Design review of a nanobody against a DUF507 domain-containing protein

The starting design was a nanobody (VHH) modelled against a largely helical site on a DUF507 domain-containing protein from the Nitrospinae/Tectomicrobia group. Nothing was measured: all structures and binding effects are computational predictions.

Target sequence: MRIQKELIDRIAKKTVRSLIENNFIIWDDRPEKLEAIIHEIITEDLMVEDRLNEEVKMLLESRTKDYERDMMDYGRVFQMVKSKLVRERGLIL

Starting nanobody: QVKLQESGGGLVQPGGSLRLSCASSVPLSSLLIIGWYRQAPGKQRELVAGIIAGAYLIYADSVKGRFTISRDDAKNTVFLQMNSLTTEDTAVYYCNALVPKRYGTEDYWGQGTQVTVSS

Structure prediction before any mutation:
Amino acid sequence: MRIQKELIDRIAKKTVRSLIENNFIIWDDRPEKLEAIIHEIITEDLMVEDRLNEEVKMLLESRTKDYERDMMDYGRVFQMVKSKLVRERGLIL
Amino acid sequence: QVKLQESGGGLVQPGGSLRLSCASSVPLSSLLIIGWYRQAPGKQRELVAGIIAGAYLIYADSVKGRFTISRDDAKNTVFLQMNSLTTEDTAVYYCNALVPKRYGTEDYWGQGTQVTVSS
């Protein structure tokens, strides 16, 4: 994970405080429950790129496993495939 | 739904040539990978040649120098020029397209075209 868990916890706490204090939301339960929801959202958002990278890796490995890779710039092909998926899915990384 | 239609297969003598065509119902630019696979009786389907991300060509070692993949974007068509054919090239040849989806990817396959190399 790109960001330490403690930093994500701190971001979630500050976000909840800001939302409530600025009257963007009304939360009538313990703030820790909202903090946990936000923590999960941040964690999943950061994992989107990691999951995409693994998907591209698996696609290329399955399609080029038995063929010479020295005729292909793996890093360049990886980025071109990744970029095409980002555009088709509307991802923000 | 992507539809792929192969043509150009047939019977040819060793040393001969064939040109396969695959017409796509969608622009080739919307595809992540498009290419050719083949399956001989009793063998697993294998990649023959492909175009990755519209730009990078790959070939199986067994066909390098003999087969050439190419494309005509205006006709949404991919070609496989097969030269210097041997009996080992006898198989059903399938066009395959890999399409990016919002979630995952999806493979589309043509019905296949038979290539038979026999004296």

Residues are numbered sequentially along each chain, not by an antibody scheme. The binder's CDR1 lay against target Val81, Lys84 and Arg63, and CDR2 against target Leu60, Val77 and Met80. CDR3 reached target Leu59, Arg63, Glu88 and Arg89, while the framework met target Tyr67 and Glu68. All substitutions below were in the binder.

Candidate 1. Tyr59Val/Tyr103Arg/Asp107Ser replaced two tyrosines that grazed target Tyr67 and Arg89, and an aspartate salt-bridged to target Arg63. The predicted verdict for binding was impairment. No reliable placement emerged. Losing the charge pair was a plausible cause, though the three effects could not be separated.

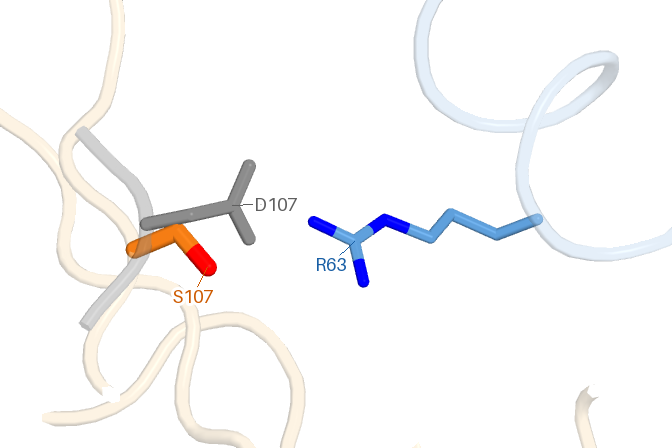
Asp107Ser beside target Arg63, with the old side chain gray, the new one orange and target residues blue. Each close-up shows one of several predicted models, with close polar atoms joined by dashes; the text follows the consensus of the predictions, so the two can differ.

Candidate 2. Arg102Tyr changed a CDR3 residue that only brushed target Arg89. Incorporating it left predicted affinity about the same. The tyrosine rested against Arg89 and hydrogen-bonded to it through the backbone, but these added contacts brought no clear gain.

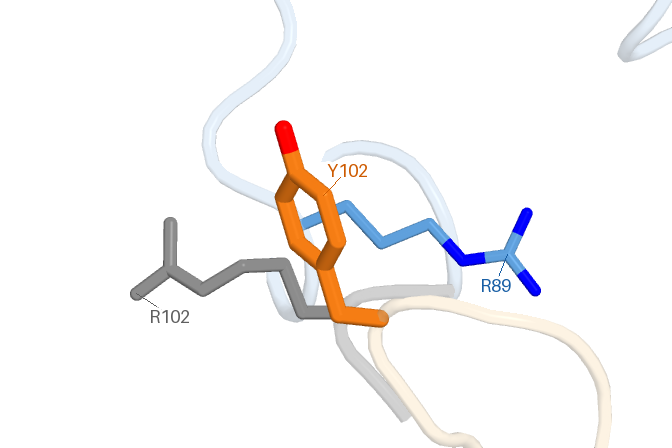
Arg102Tyr with target Arg89.

Candidate 3. Tyr59Ala/Pro100Arg/Lys101Gln altered a light touch on target Tyr67, a proline lying against target Glu88, and a lysine with a backbone hydrogen bond to target Arg89. Binding was predicted to be far poorer, and the pose was uncertain. Proline restricts the backbone, so its removal may have loosened CDR3.

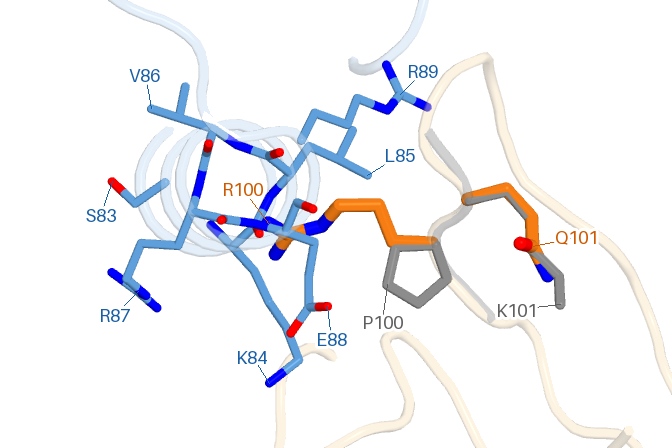
Pro100Arg/Lys101Gln laid onto the earlier design's pose, beside target residues Ser83 to Arg89.

Candidate 4. Ala53Pro/Tyr56Glu/Ile58Leu fell within CDR2, where Ala53 met target Met80, Tyr56 covered target Val77 and Met80, and Ile58 skimmed target Arg63 and Thr64. The change seemed to hurt modelled binding. No dependable pose was found. Proline could have distorted the loop, or glutamate could have suited the nonpolar patch poorly.

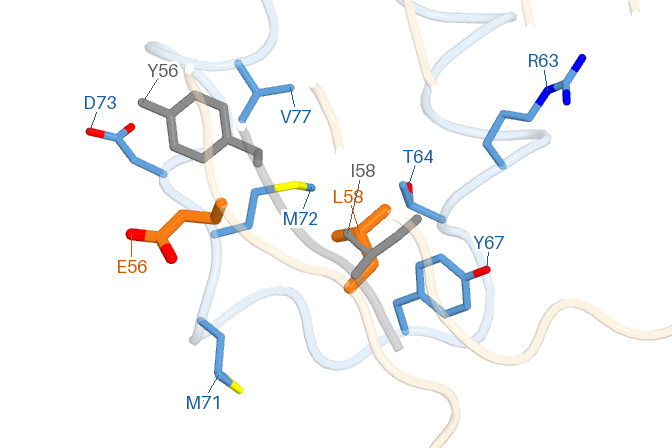
Tyr56Glu/Ile58Leu near target Arg63, Thr64, Tyr67, Met72 and Val77.

Candidate 5. Tyr56Phe/Leu98Ile/Pro100Phe replaced residues resting, respectively, on target Val77 and Met80, Leu59 and Arg63, and Glu88. Predicted engagement was impaired, with no trustworthy pose. The first two substitutions were conservative, making the lost proline a suspect, although it was never tested alone.

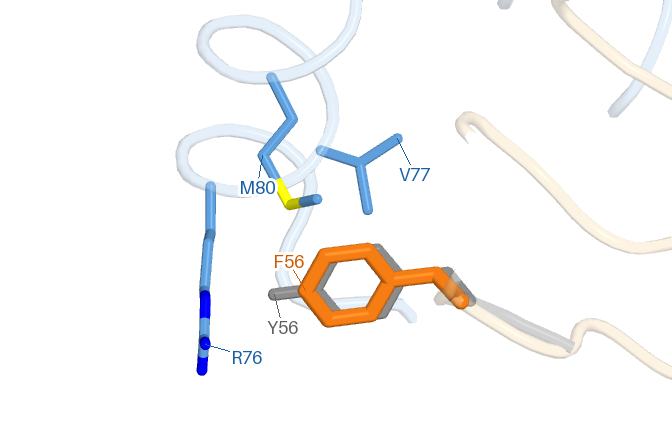
Tyr56Phe with target Arg76, Val77 and Met80.

Candidate 6. Tyr56Asp exchanged the ring over target Val77 and Met80 for a short acid. The computed verdict was essentially no change. Aspartate kept contact with Val77 and formed a salt bridge with target Arg76, which may have offset the lost Met80 contact. Negative charge here was therefore unlikely to explain candidate 4 by itself.

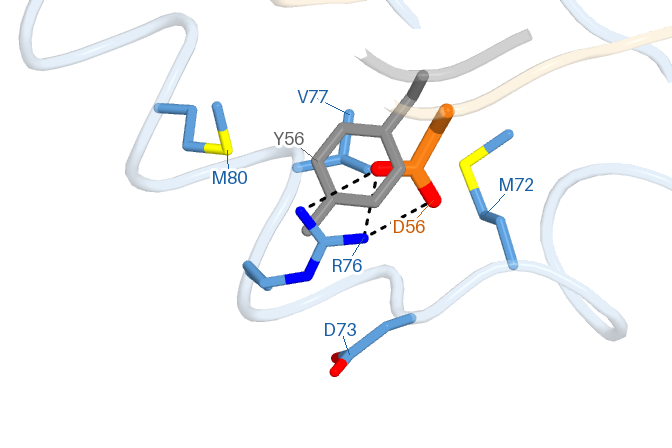
Tyr56Asp among target Met72, Asp73, Arg76, Val77 and Met80.

Candidate 7. Ile58Ala/Lys101Arg/Asp107Trp changed the residue skimming target Arg63 and Thr64, the backbone link to target Arg89, and the salt bridge to Arg63. Incorporating these reduced predicted affinity, and the binder could not be placed reliably. As in candidate 1, a setback accompanied the removal of Asp107, suggesting that its charge mattered.

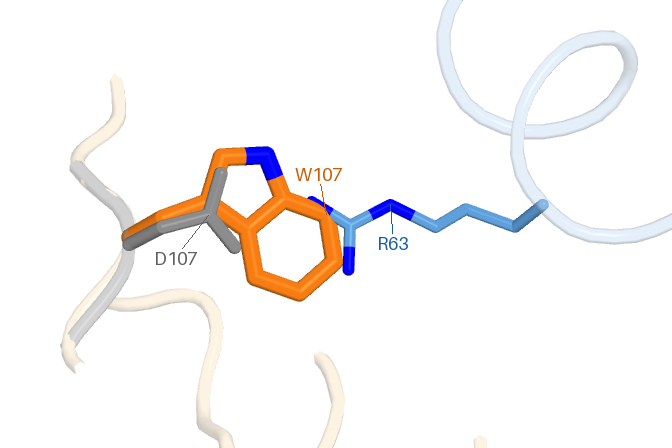
Asp107Trp laid onto the earlier design's pose, with target Arg63.

Candidate 8. Leu31Pro/Ile52Gln/Tyr59Phe replaced an isoleucine seated against target Leu60 and two residues at the fringes of target Lys84 and Tyr67. Binding was expected to be much poorer. With no credible pose, the cause remained open: proline might have bent CDR1, or glutamine might have spoiled a hydrophobic contact.

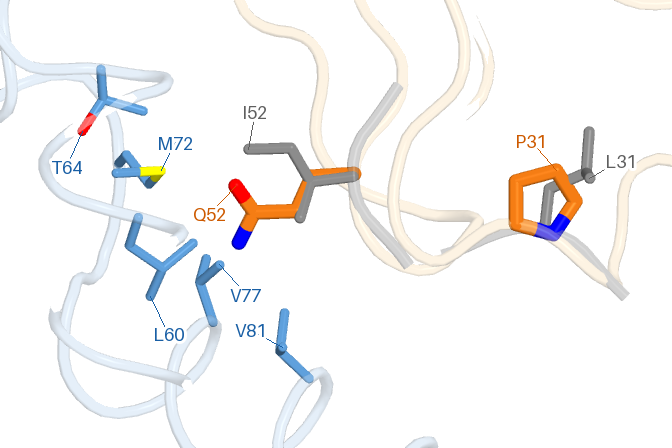
Ile52Gln/Leu31Pro laid onto the earlier design's pose, near target Leu60, Thr64, Met72, Val77 and Val81.

Candidate 9. Gly54Glu/Ile58Leu/Arg102Leu changed a glycine without steady target contact, the isoleucine skimming target Arg63 and Thr64, and the arginine brushing target Arg89. The change seemed to help modelled binding, and all three substitutions were carried forward as the running best. Glu54 lay against target Lys84 and formed a salt bridge with it, Leu58 grazed Thr64, and Leu102 made a backbone hydrogen bond to Arg89. Binder Tyr56 also gained a hydrogen bond to the backbone of target Asp73. The new charge pair was an attractive explanation, but it was not isolated.

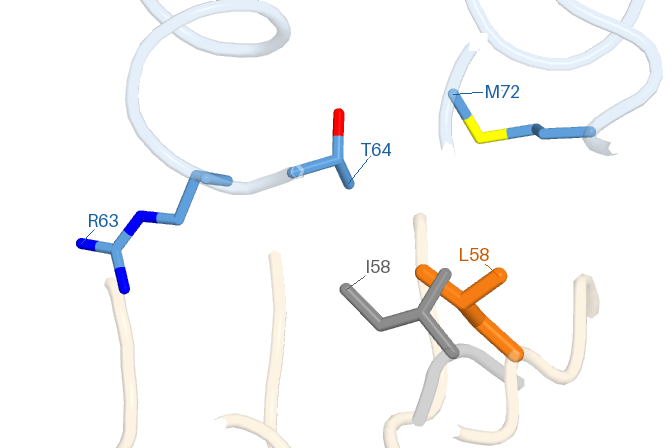
Ile58Leu with target Arg63, Thr64 and Met72.

Candidate 10. Lys101Arg swapped one basic residue for another at a backbone hydrogen bond to target Arg89. Predicted engagement was preserved relative to the new running best. The bond remained, as would be expected of a contact that did not use the binder's side chain.

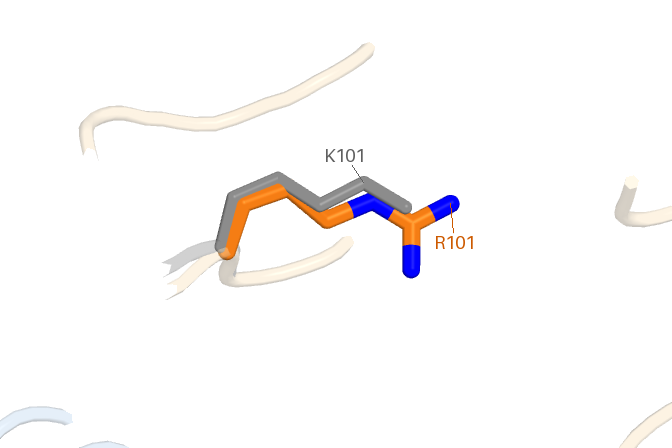
Lys101Arg, with no target residue close enough to be drawn.

Candidate 11. Leu102Arg restored the original residue where leucine had a backbone hydrogen bond to target Arg89. The predicted verdict was no real change. Arginine kept the bond, while binder Asp61 came close to the like-charged target Glu68. This suggested that the gain in candidate 9 owed more to Glu54, Leu58 or both than to Leu102.

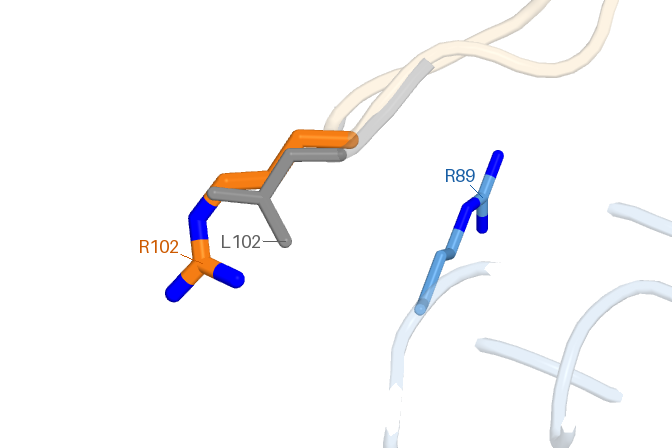
Leu102Arg with target Arg89.

Candidate 12. Leu32Trp enlarged the CDR1 residue nestled against target Val81, Lys84 and Leu85. Incorporating it sharply reduced predicted affinity. Tryptophan kept Val81 but otherwise turned to target Leu59, Leu60 and Arg63. Binder Glu54 no longer lay against Lys84, Pro100 left target Glu88, and Lys101 lost its bond to target Arg89. The large ring probably displaced the neighbouring loops.

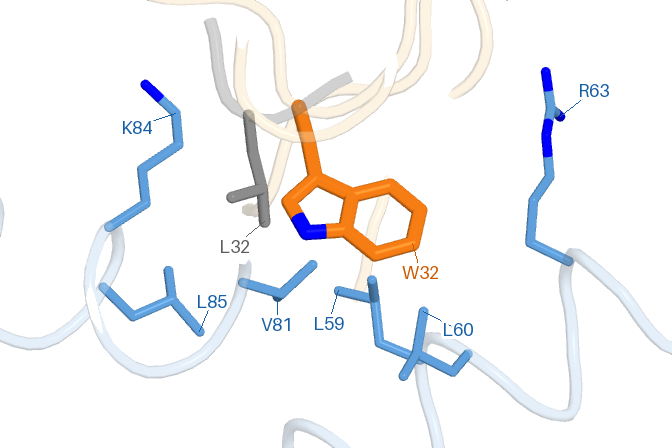
Leu32Trp among target Leu59, Leu60, Arg63, Val81, Lys84 and Leu85.

Candidate 13. Leu98Ile moved the branch point of a side chain resting on target Leu59 and Arg63. Binding was predicted to be comparable. Isoleucine retained only Arg63, and binder Asn96 lost its hydrogen bond to that residue, so both lost contacts appeared dispensable.

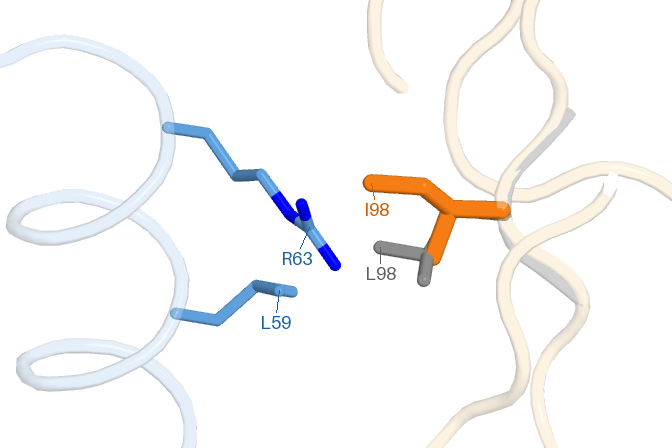
Leu98Ile with target Leu59 and Arg63.

Candidate 14. Tyr103Phe removed the hydroxyl from a ring that scarcely reached target Arg89. The change seemed to do nothing to computed binding. Phenylalanine was just as peripheral, so the hydroxyl probably contributed little.

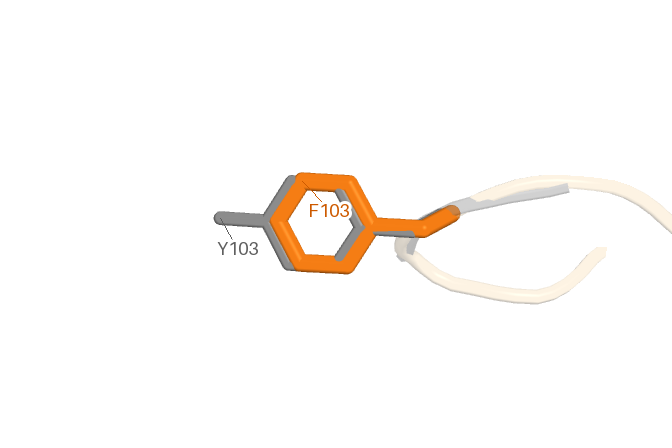
Tyr103Phe, with no target residue near enough to be drawn.

Candidate 15. Leu32Phe/Leu102Phe/Gly104Leu altered the leucine against target Val81, Lys84 and Leu85, and two residues with backbone hydrogen bonds to target Arg89. Predicted engagement was roughly preserved. Phe32 met target Leu59, Lys84, Leu85 and Glu88, and binder Pro100 moved from Glu88 to Leu59. Binder positions 101, 102 and 104 all lost their bonds to Arg89. New nonpolar contacts may have compensated, but the contacts did not clearly explain the tie.

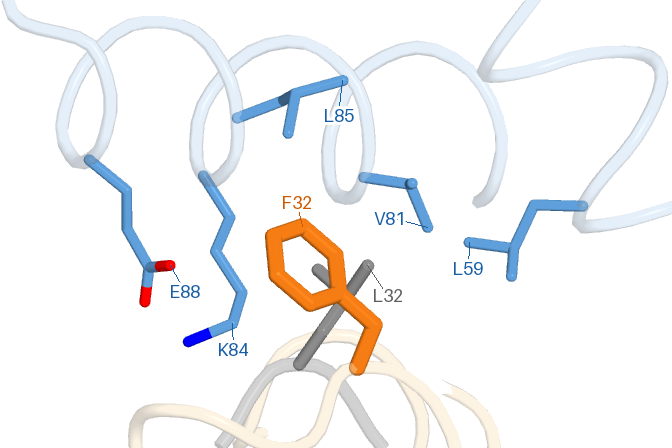
Leu32Phe among target Leu59, Val81, Lys84, Leu85 and Glu88.

Candidate 16. Leu32Phe was made alone, again replacing the leucine against target Val81, Lys84 and Leu85. The predicted verdict was severe impairment, with no reliable pose. Set beside candidate 15, this suggested that the ring could be accommodated only when CDR3 changed too.

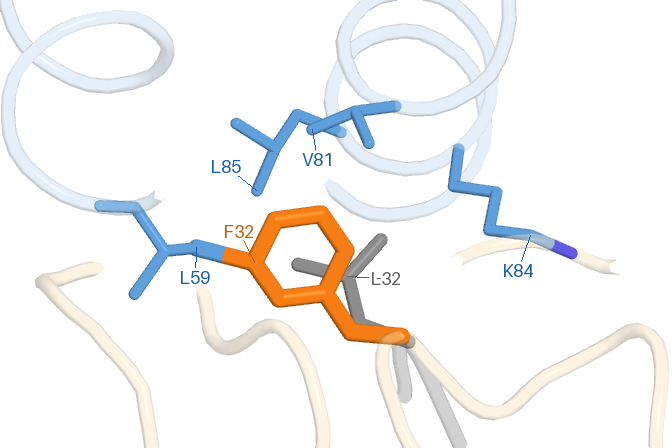
Leu32Phe with target Leu59, Val81, Lys84 and Leu85.

Candidate 17. Ser29Gln/Leu31Phe/Leu32Gln changed three CDR1 residues: Ser29 had a backbone hydrogen bond to target Lys84, Leu31 grazed it, and Leu32 lay against it and target Val81 and Leu85. Incorporating them greatly reduced predicted affinity, and no convincing pose remained. A polar amide at position 32 probably suited the hydrophobic surface badly, though the other substitutions could have contributed.

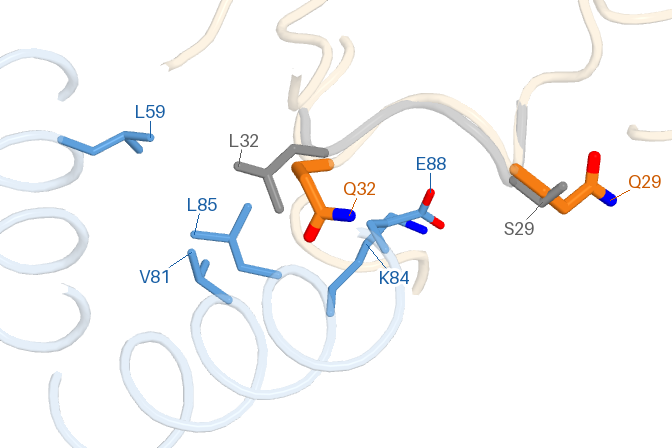
Leu32Gln/Ser29Gln laid onto the earlier design's pose, near target Leu59, Val81, Lys84, Leu85 and Glu88.

Candidate 18. Tyr103Trp/Gly104Asp/Asp107Tyr replaced the tyrosine at the edge of target Arg89, the glycine backbone-bonded to it, and the aspartate paired with target Arg63. Binding was predicted to be far poorer. Trp103 found no steady contact, and Tyr107 merely brushed target Leu59. Asp104 kept the backbone bond but sat close to target Glu55. Repulsion between those acids and the lost salt bridge probably both counted against it.

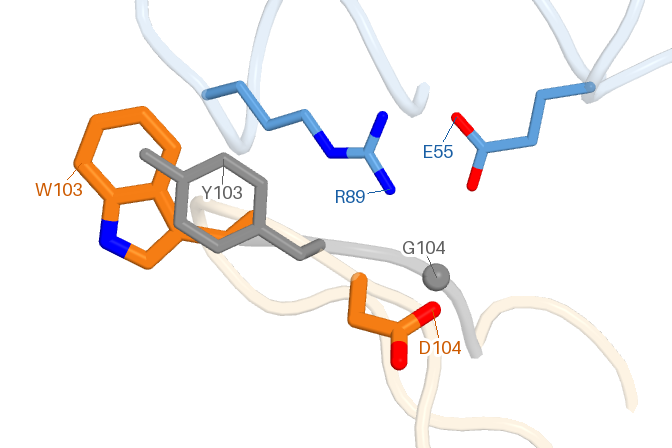
Gly104Asp/Tyr103Trp with target Glu55 and Arg89.

Candidate 19. Leu32Ile replaced the leucine against target Val81, Lys84 and Leu85 with its beta-branched isomer. The change seemed to help modelled binding greatly, and it was carried forward. Isoleucine kept those contacts and added target Leu59. Binder Leu31 gained a backbone hydrogen bond to Lys84, and binder Tyr56 and Leu58 settled against target Glu68 and Thr64. Some contacts were lost, including binder Ile52 with target Val77 and Tyr56 with target Asp73. Since the aromatic rings had also reached Leu59, the likely advantage was doing so with a compact shape that left CDR3 in place.

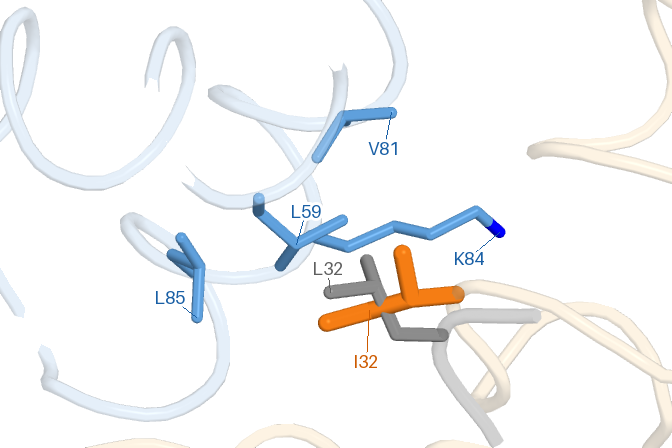
Leu32Ile with target Leu59, Val81, Lys84 and Leu85.

The best design overall was candidate 19, carrying Leu32Ile/Gly54Glu/Ile58Leu/Arg102Leu. It was predicted to bind far better than the start, with moderate confidence in its interface.

Final nanobody: QVKLQESGGGLVQPGGSLRLSCASSVPLSSLIIIGWYRQAPGKQRELVAGIIAEAYLLYADSVKGRFTISRDDAKNTVFLQMNSLTTEDTAVYYCNALVPKLYGTEDYWGQGTQVTVSS

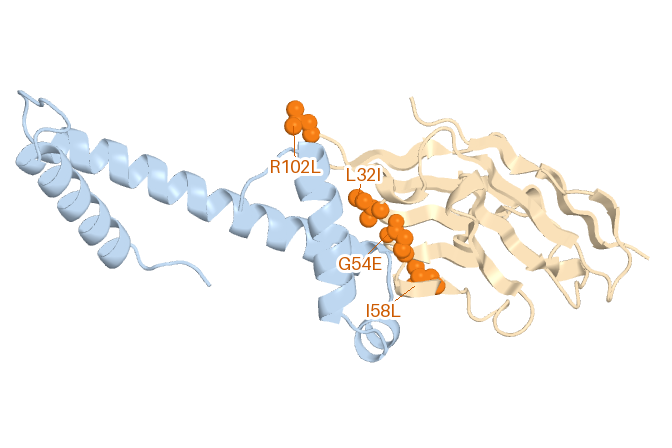
The whole final complex, with the target pale blue, the binder pale orange and side chains that differ from the start as orange spheres.

Against this target, the predictions most clearly favored a compact, branched hydrophobic side chain at binder position 32, ideally isoleucine, between target Leu59, Val81, Lys84 and Leu85. They also favored acids facing the target's basic residues, binder Glu54 at Lys84 and Asp107 at Arg63, although neither was tested alone. Nonpolar binder residues Ile52, Ala53, Leu98 and Pro100 accompanied these, covering target Leu60, Met80, Leu59 and Leu85.

Backbone hydrogen bonds linked CDR1 to target Lys84 and CDR3 to target Arg89. Binder positions 101 to 103 tolerated the single substitutions tried, as did 56 and 98. The predictions disfavored an aromatic ring introduced alone at position 32. More tentatively, because the evidence came from combined substitutions, they argued against a polar residue at 32 or 52, new prolines in CDR1 or CDR2, removal of Pro100 or Asp107, and an acid at 104 beside target Glu55.